# Fitting a minibinder to NADPH-dependent 7-cyano-7-deazaguanine reductase

A surface that mixes polar backbone, greasy rings and charged side chains asks a binder to supply hydrogen bonds and nonpolar cover side by side. This site on bacterial NADPH-dependent 7-cyano-7-deazaguanine reductase posed that problem to a 64-residue minibinder. All structures and binding effects described here were computed, not measured.

Target sequence: MTYEFEKLGKPMNQPSKEMETFPSPPHVTLVRFTSDELTSFCPVTEQPDFNTVEIEYVPDKLCVESKSLKLYLWTFREERIFGEGLAAQIAQDLMDTLQPYSCKVTLHQNIRGGIKMTAVAEIER

Starting binder: SEKMREELLRELKETAREITEYFEKNGAFSEEEMYFKINGVKFVAKYKDGKISIEVIEEEEEEQ

Structure prediction before any mutation:
Amino acid sequence: MTYEFEKLGKPMNQPSKEMETFPSPPHVTLVRFTSDELTSFCPVTEQPDFNTVEIEYVPDKLCVESKSLKLYLWTFREERIFGEGLAAQIAQDLMDTLQPYSCKVTLHQNIRGGIKMTAVAEIER
Amino acid sequence: SEKMREELLRELKETAREITEYFEKNGAFSEEEMYFKINGVKFVAKYKDGKISIEVIEEEEEEQ
């Protein structure tokens, strides 16, 4: 099977909320993606928030192409959003795009004073 | 049965090939895992830093 991707293999792409999909390979029960490249702005301090994100979903028919997912995550660099809202937004956007059986987004953020924040958003069909 | 083993190996080979081809084309951009299950046997295909692996996950057994 040959997959066609609009963004894969191109030398430079712009951030986009549009994520590309491909048919789930046979028998896949869970897809997990991990990135430490998720940044946004804190709505209160207007300082950058640096996040590690774990994305898990149980595919029905579609999987997300990972380069397009990274470009999608890049769009949040310009957004003022709390980590809790960020996790929820990503989970909802993946539910809308992939119609998976379920999606779970776990976001880890270091806050001042050595405090770590973890936000979890989980949506099922 | 031996027929079921042959079908498992065929399905495993096909599934592994599809996932590996995807990782090879996509491989520069993410740390990604795909879990799959064939006839009760669980596997994970992993991509990280240009490396691809497929591993059997031991099936959980309930104690008697």

The binder's first strand paired with the target's backbone between His27 and Thr34, while its first helix and the following loop reached toward target Phe22, Pro25, Pro26 and Glu65 to Lys70. Each mutant was made from the template, the best design so far, and compared with it. Residues belong to the binder unless assigned to the target.

## Leu19, Phe26, Gln29 and Tyr36

The first mutant had leucine in place of Ile19, phenylalanine in place of Asn26, glutamine in place of Phe29 and tyrosine in place of Phe36. The originals lay against target Pro25, Glu65, Lys67 and Lys70, and His27, respectively. Predicted binding was severely impaired. No reliable pose emerged, so the damage could not be traced.

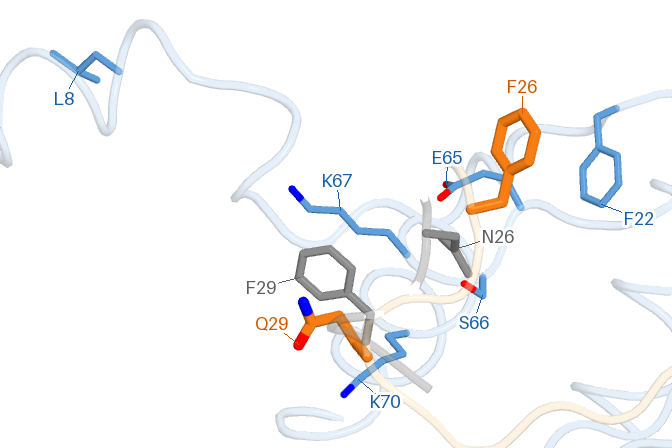
Phe26 and Gln29 near target Glu65, Lys67 and Lys70, with old side chains gray, new ones orange and target residues blue. In every panel, a dashed line is a polar contact in that particular model; the text goes by what most predictions agree on, which may be fewer bonds.

## Ser21, Leu29, Leu32 and Val38

This mutant put serine in place of Glu21, leucine in place of both Phe29 and Glu32, and valine in place of Ile38. Glu21 had no steady partner; the others met the target's two lysines, grazed its Val31, Arg32 and Ser66, and touched its His27, respectively. According to the model, the changes likely diminished binding greatly. The complex was too uncertain to interpret.

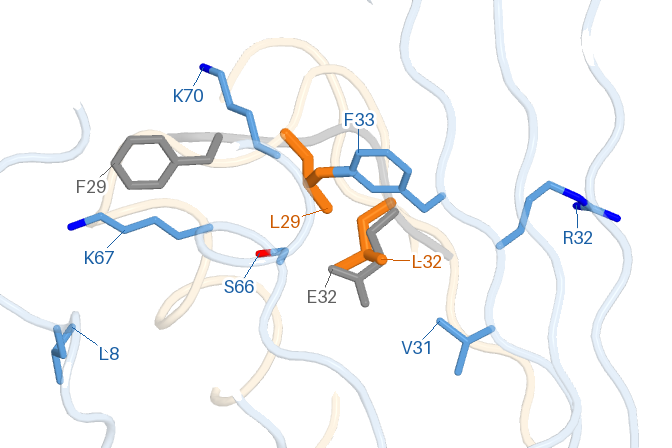
Leu29 and Leu32 with target Val31, Arg32, Ser66, Lys67 and Lys70.

## Glu17, Tyr26, Leu29 and Leu38

Next came glutamate in place of Arg17, tyrosine in place of Asn26, and leucine in place of both Phe29 and Ile38. Arg17 lacked lasting contacts, while the rest touched target Glu65, the lysines and His27. Much weaker binding was computed. Leu38 still met target His27, but Tyr26 and Leu29 only brushed target Glu65 and Lys70, suggesting that poorer packing contributed.

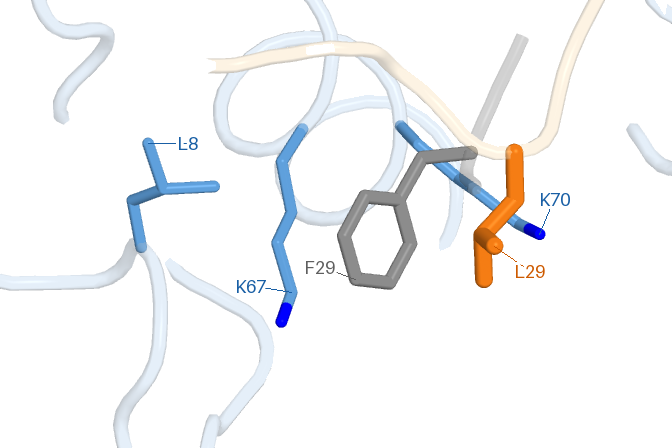
Leu29 beside target Lys67 and Lys70.

## Trp22, Met29, His35 and Trp37

Tryptophan went in place of both Tyr22 and Lys37, methionine in place of Phe29 and histidine in place of Tyr35. Tyr22 had touched target Phe22 and hydrogen-bonded to target Ser66, Phe29 had met the lysines, and Tyr35 and Lys37 had paired with the target's backbone. The modelled complex appeared far less stable than the template's. Without a trustworthy pose, no single change could be blamed.

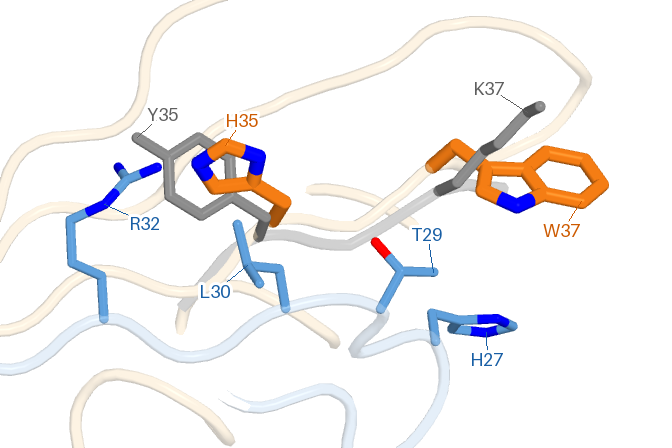
His35 and Trp37 along target His27, Thr29, Leu30 and Arg32.

## Asp18 and Phe22

Aspartate in place of Glu18 shortened a side chain resting on target Pro26. Phenylalanine in place of Tyr22 removed the hydroxyl that bonded to target Ser66's backbone. The prediction was a probable large impairment. The binder found no convincing placement; losing that hydrogen bond was a plausible cause, though not an isolated one.

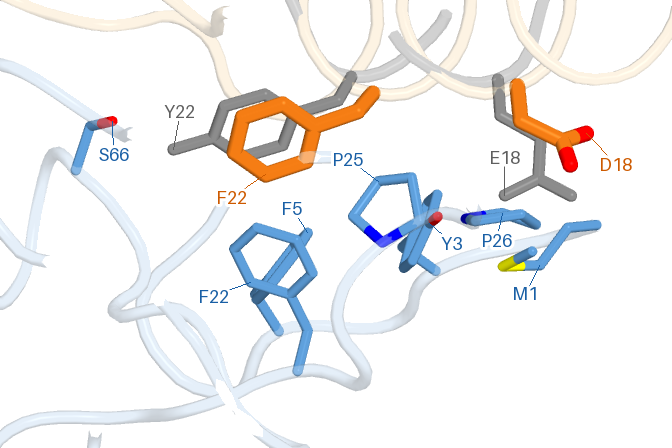
Asp18 and Phe22 near target Phe22, Pro25, Pro26 and Ser66.

## Trp22 and Phe38

Tryptophan in place of Tyr22 and phenylalanine in place of Ile38 enlarged the residues facing target Phe22 and His27. Binding was predicted to be badly impaired, and the pose was unresolved. Like phenylalanine, tryptophan lacks tyrosine's hydroxyl, although added bulk at either position could also have mattered.

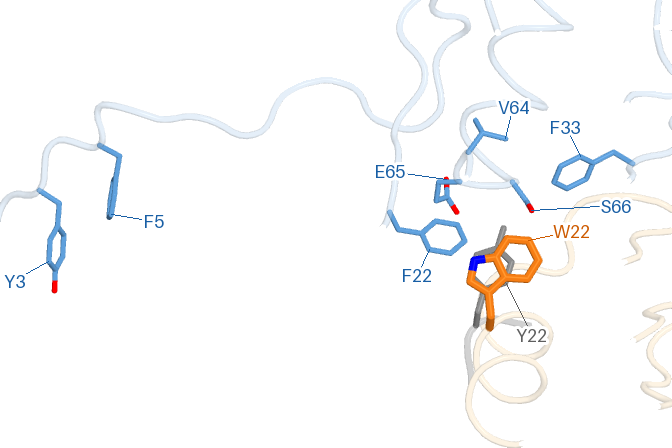
Trp22 among target Phe22, Phe33, Val64 and Ser66.

## Ile18

Isoleucine in place of Glu18 altered the helix where it rested on target Pro26. The model indicated that this likely enhanced binding. Ile18 covered both Pro25 and Pro26 of the target, whose nonpolar rings presumably suited a branched hydrocarbon better than a carboxylate.

This mutant became the template. In its model, Phe29 nestled among target Phe33, Ser35, Ser66, Leu69, Lys70 and Leu73.

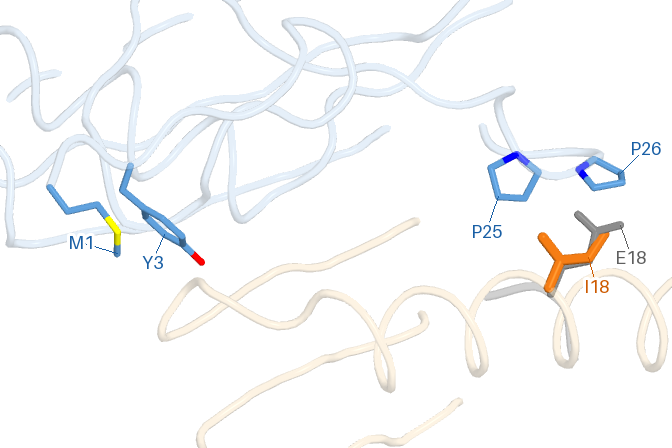
Ile18 beside target Pro25 and Pro26.

## Ile15 and Leu29

Isoleucine in place of Thr15, which grazed target Pro26 and His27, accompanied leucine in place of Phe29, the occupant of that pocket. The calculation gave weaker binding. Ile15 made only glancing contacts, and Leu29 retained just target Lys70. Asn26 gained hydrogen bonds to target Ser66 and Lys67, but these apparently could not compensate for the vacated pocket.

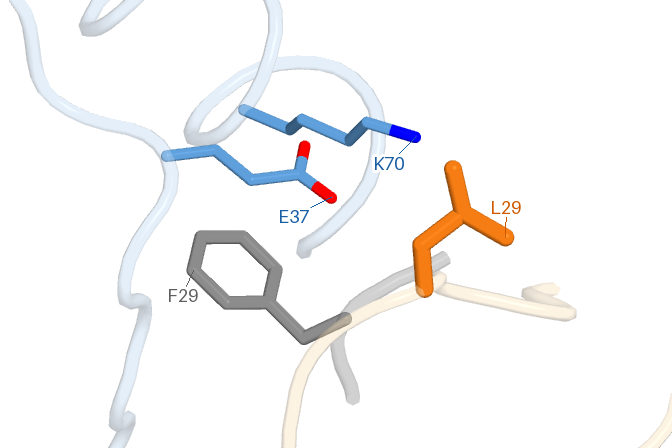
Leu29 with target Glu37 and Lys70, the template overlaid on the mutant's pose.

## Lys22, Gln29, Asp30 and Arg35

This mutant carried lysine in place of Tyr22, glutamine in place of Phe29, aspartate in place of Ser30 and arginine in place of Tyr35. Ser30 had skimmed target Thr34, and the three rings had rested on target Phe22, the pocket and Leu30. The predicted complex looked much less stable than the template's. It had no dependable pose, perhaps because polar groups served those largely greasy surfaces poorly.

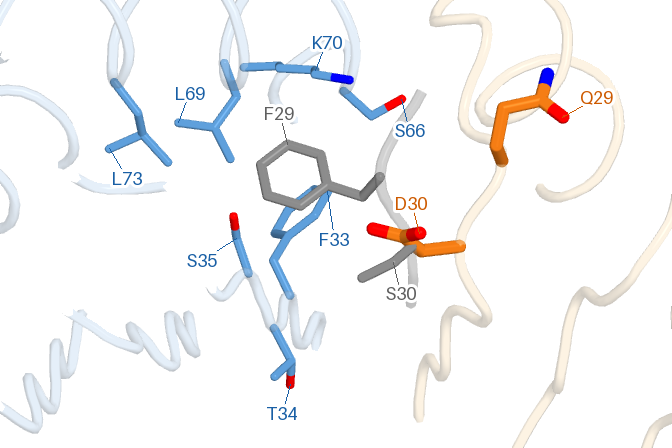
Gln29 and Asp30 overlaid on the template's pose near target Phe33, Thr34, Leu69 and Leu73.

## Val28, Leu29, Gln32 and Lys38

The changes were valine in place of Ala28, leucine in place of Phe29, glutamine in place of Glu32 and lysine in place of Ile38. The originals touched the target's Lys67, pocket, Phe33 and His27, respectively. A substantial impairment was probable in the model. Lys38 still reached target His27, but the other three made only faint contacts. Ile18 also left the target's prolines, suggesting that the whole binder had shifted.

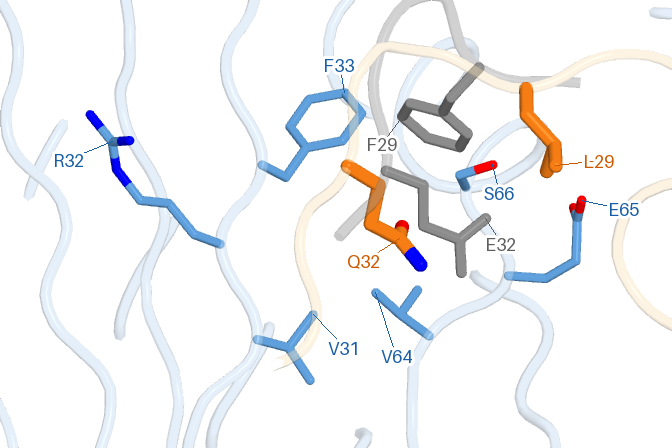
Leu29 and Gln32 near target Val31, Arg32, Phe33 and Ser66, the template overlaid on the mutant's pose.

## Arg55

Arginine in place of Glu55 reversed a charge on the third strand, at a position with no steady target contact. Predicted binding was essentially preserved. Arg55 found no partner either, which likely explained the indifference, and the template was kept.

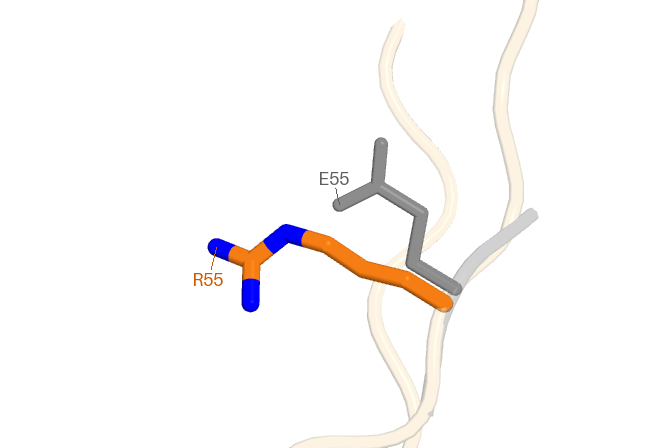
Arg55, with no target residue near enough to draw.

## Phe35

Phenylalanine in place of Tyr35 removed the hydroxyl from a residue that lay on target Leu30 and paired with the backbone of target Thr29 and Leu30. By the model's account, this likely had little effect on binding. Phe35 kept those interactions and also touched target Arg32, so the hydroxyl seemed dispensable. The template stayed unchanged.

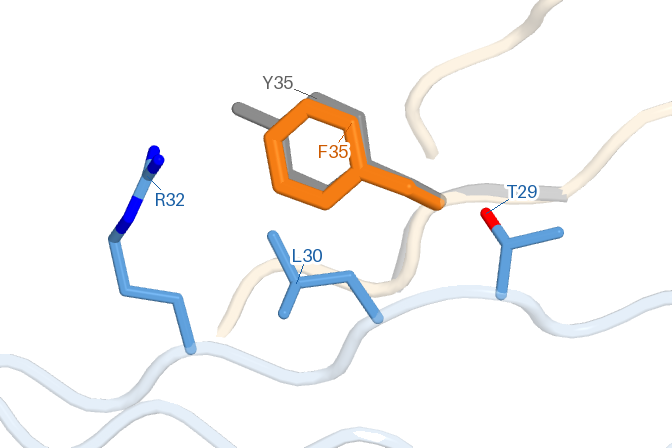
Phe35 against target Thr29, Leu30 and Arg32.

## Tyr15, Trp33, Ile35 and Gly36

Tyrosine went in place of Thr15, tryptophan in place of Glu33, isoleucine in place of Tyr35 and glycine in place of Phe36. Thr15 had brushed the target's proline loop, Glu33 had formed a salt bridge with target Arg32, and the rings had covered target Leu30, His27 and Val28. Computed binding was far weaker, with no credible pose. Losing the charge pair and both rings may have contributed, as may glycine's tendency to destabilize strands.

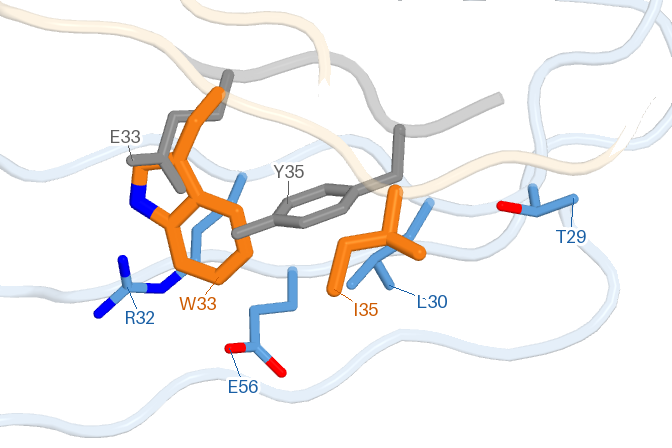
Trp33 and Ile35 overlaid on the template's pose beside target Thr29, Leu30 and Arg32.

## Asp21, Val31, Phe35 and Val62

This mutant combined aspartate in place of Glu21, valine in place of both Glu31 and Glu62, and phenylalanine in place of Tyr35. Glu31 and Tyr35 had paired with the target's strand; the others had no lasting contacts. The modelled complex appeared more stable than the template's, and all four changes were carried forward.

Val31 kept the backbone pairing with target Thr34, Phe35 added contact with target Arg32, and Met34 lost touch with target Val31. Valine's preference for strands may have helped, but the contacts did not explain the gain, and Phe35 alone had been neutral.

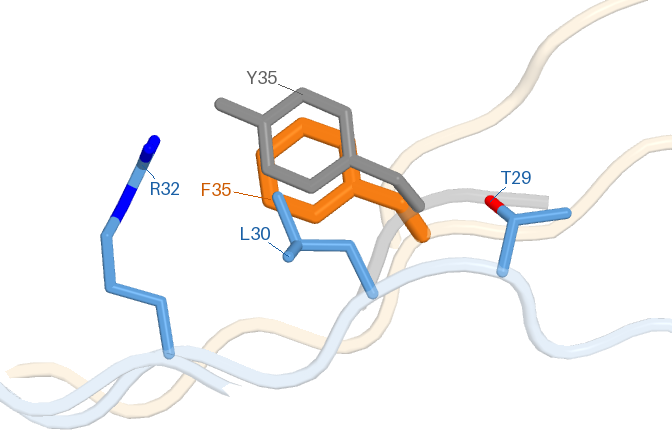
Phe35 alongside target Thr29, Leu30 and Arg32.

## Arg14, Glu26, Ile29 and Ile36

Arginine went in place of Glu14, glutamate in place of Asn26, and isoleucine in place of both Phe29 and Phe36. Glu14 had no regular partner, Asn26 hydrogen-bonded to target Glu65, and the rings met the target's pocket, His27 and Val28. The model pointed to a probable major impairment.

Arg14 reached target Pro26, but Ile29 kept only target Lys70, Ile36 lost target Val28, and Lys25 and Ala28 lost their bonds to the target's lysines. Glu26 sat close to target Glu65, likely adding repulsion to the thinner packing.

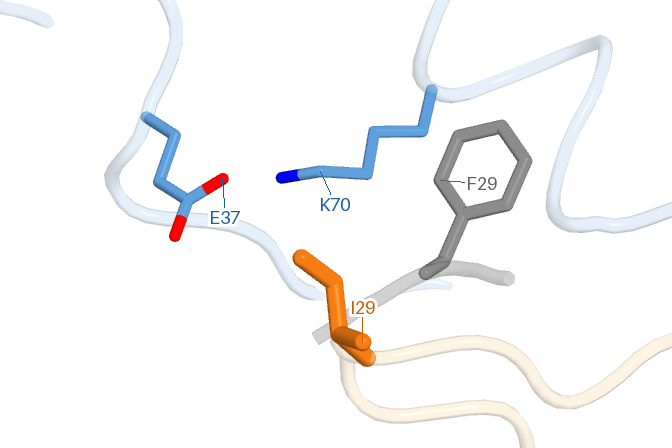
Ile29 with target Glu37 and Lys70, the template overlaid on the mutant's pose.

## Ala27 and Met39

Alanine in place of Gly27 added a methyl group to a loop residue that grazed target Lys67. Methionine in place of Asn39 altered one with no steady contact. Predicted binding improved, making this the template.

Ala27 lightly touched target Ser66 and Lys67, and Ala28 gained packing against target Lys70, while Asn26 let go of target Glu65. Met39 remained without a partner. Alanine may have steadied the loop, though neither change was tested alone.

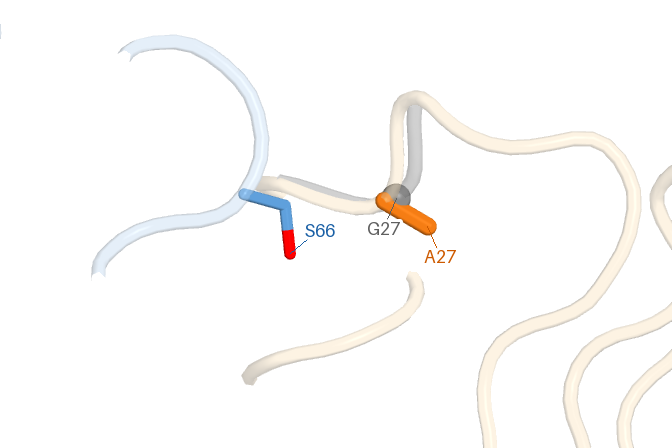
Ala27 near target Ser66.

## Asn28 and Asp33

Asparagine in place of Ala28 altered a residue tucked against target Ser66, Lys67 and Lys70. Aspartate in place of Glu33 shortened the salt-bridge partner of target Arg32. The model suggested that these changes likely diminished binding.

Asp33 kept the salt bridge and backbone pairing but no longer packed against the arginine. Asn28 lost its contacts, and Phe29 withdrew from target Phe33, Ser35 and Leu69. As with valine earlier, a larger residue at position 28 may have unseated the loop.

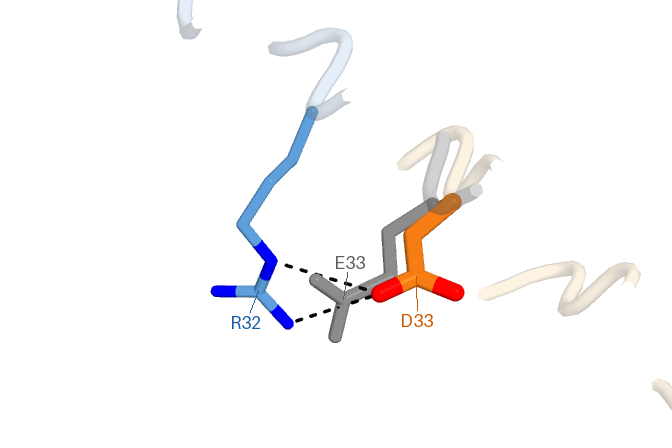
Asp33 beside target Arg32.

## The resulting design

The best design carried Ile18, Asp21, Ala27, Val31, Phe35, Met39 and Val62. It was predicted to bind far better than the starting binder, with a confidently modelled interface.

Final binder: SEKMREELLRELKETARIITDYFEKNAAFSVEEMFFKIMGVKFVAKYKDGKISIEVIEEEEVEQ

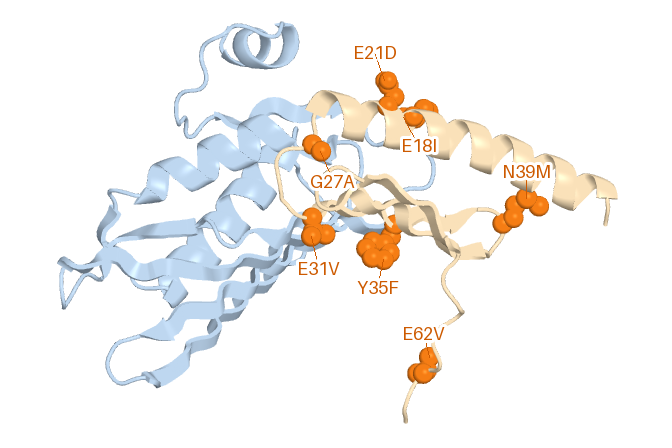
The final complex, with the target pale blue, the binder pale orange and side chains differing from the start as orange spheres.

## What this target asked of a binder

The predictions favored a binder strand paired with the target's backbone through positions 31, 33, 35 and 37. Along it, they favored glutamate at 33 for target Arg32, either tyrosine or phenylalanine at 35 over target Leu30, and phenylalanine at 36 against target His27 and Val28.

On the helix, the clearest lesson was a nonpolar side chain at 18 to cover the target's two prolines. The models also favored Tyr22, with its ring on target Phe22 and its hydroxyl at target Ser66, and a compact Ala28 ahead of Phe29, which filled the pocket lined by target Phe33, Leu69 and Leu73.

Every mutant that replaced Tyr22, Ala28 or Phe29 fared worse in the predictions, although each carried other changes too. With that caveat, the models favored avoiding smaller or polar residues at 29, extra bulk at 28, loss of the hydroxyl at 22, and negative charge beside target Glu65.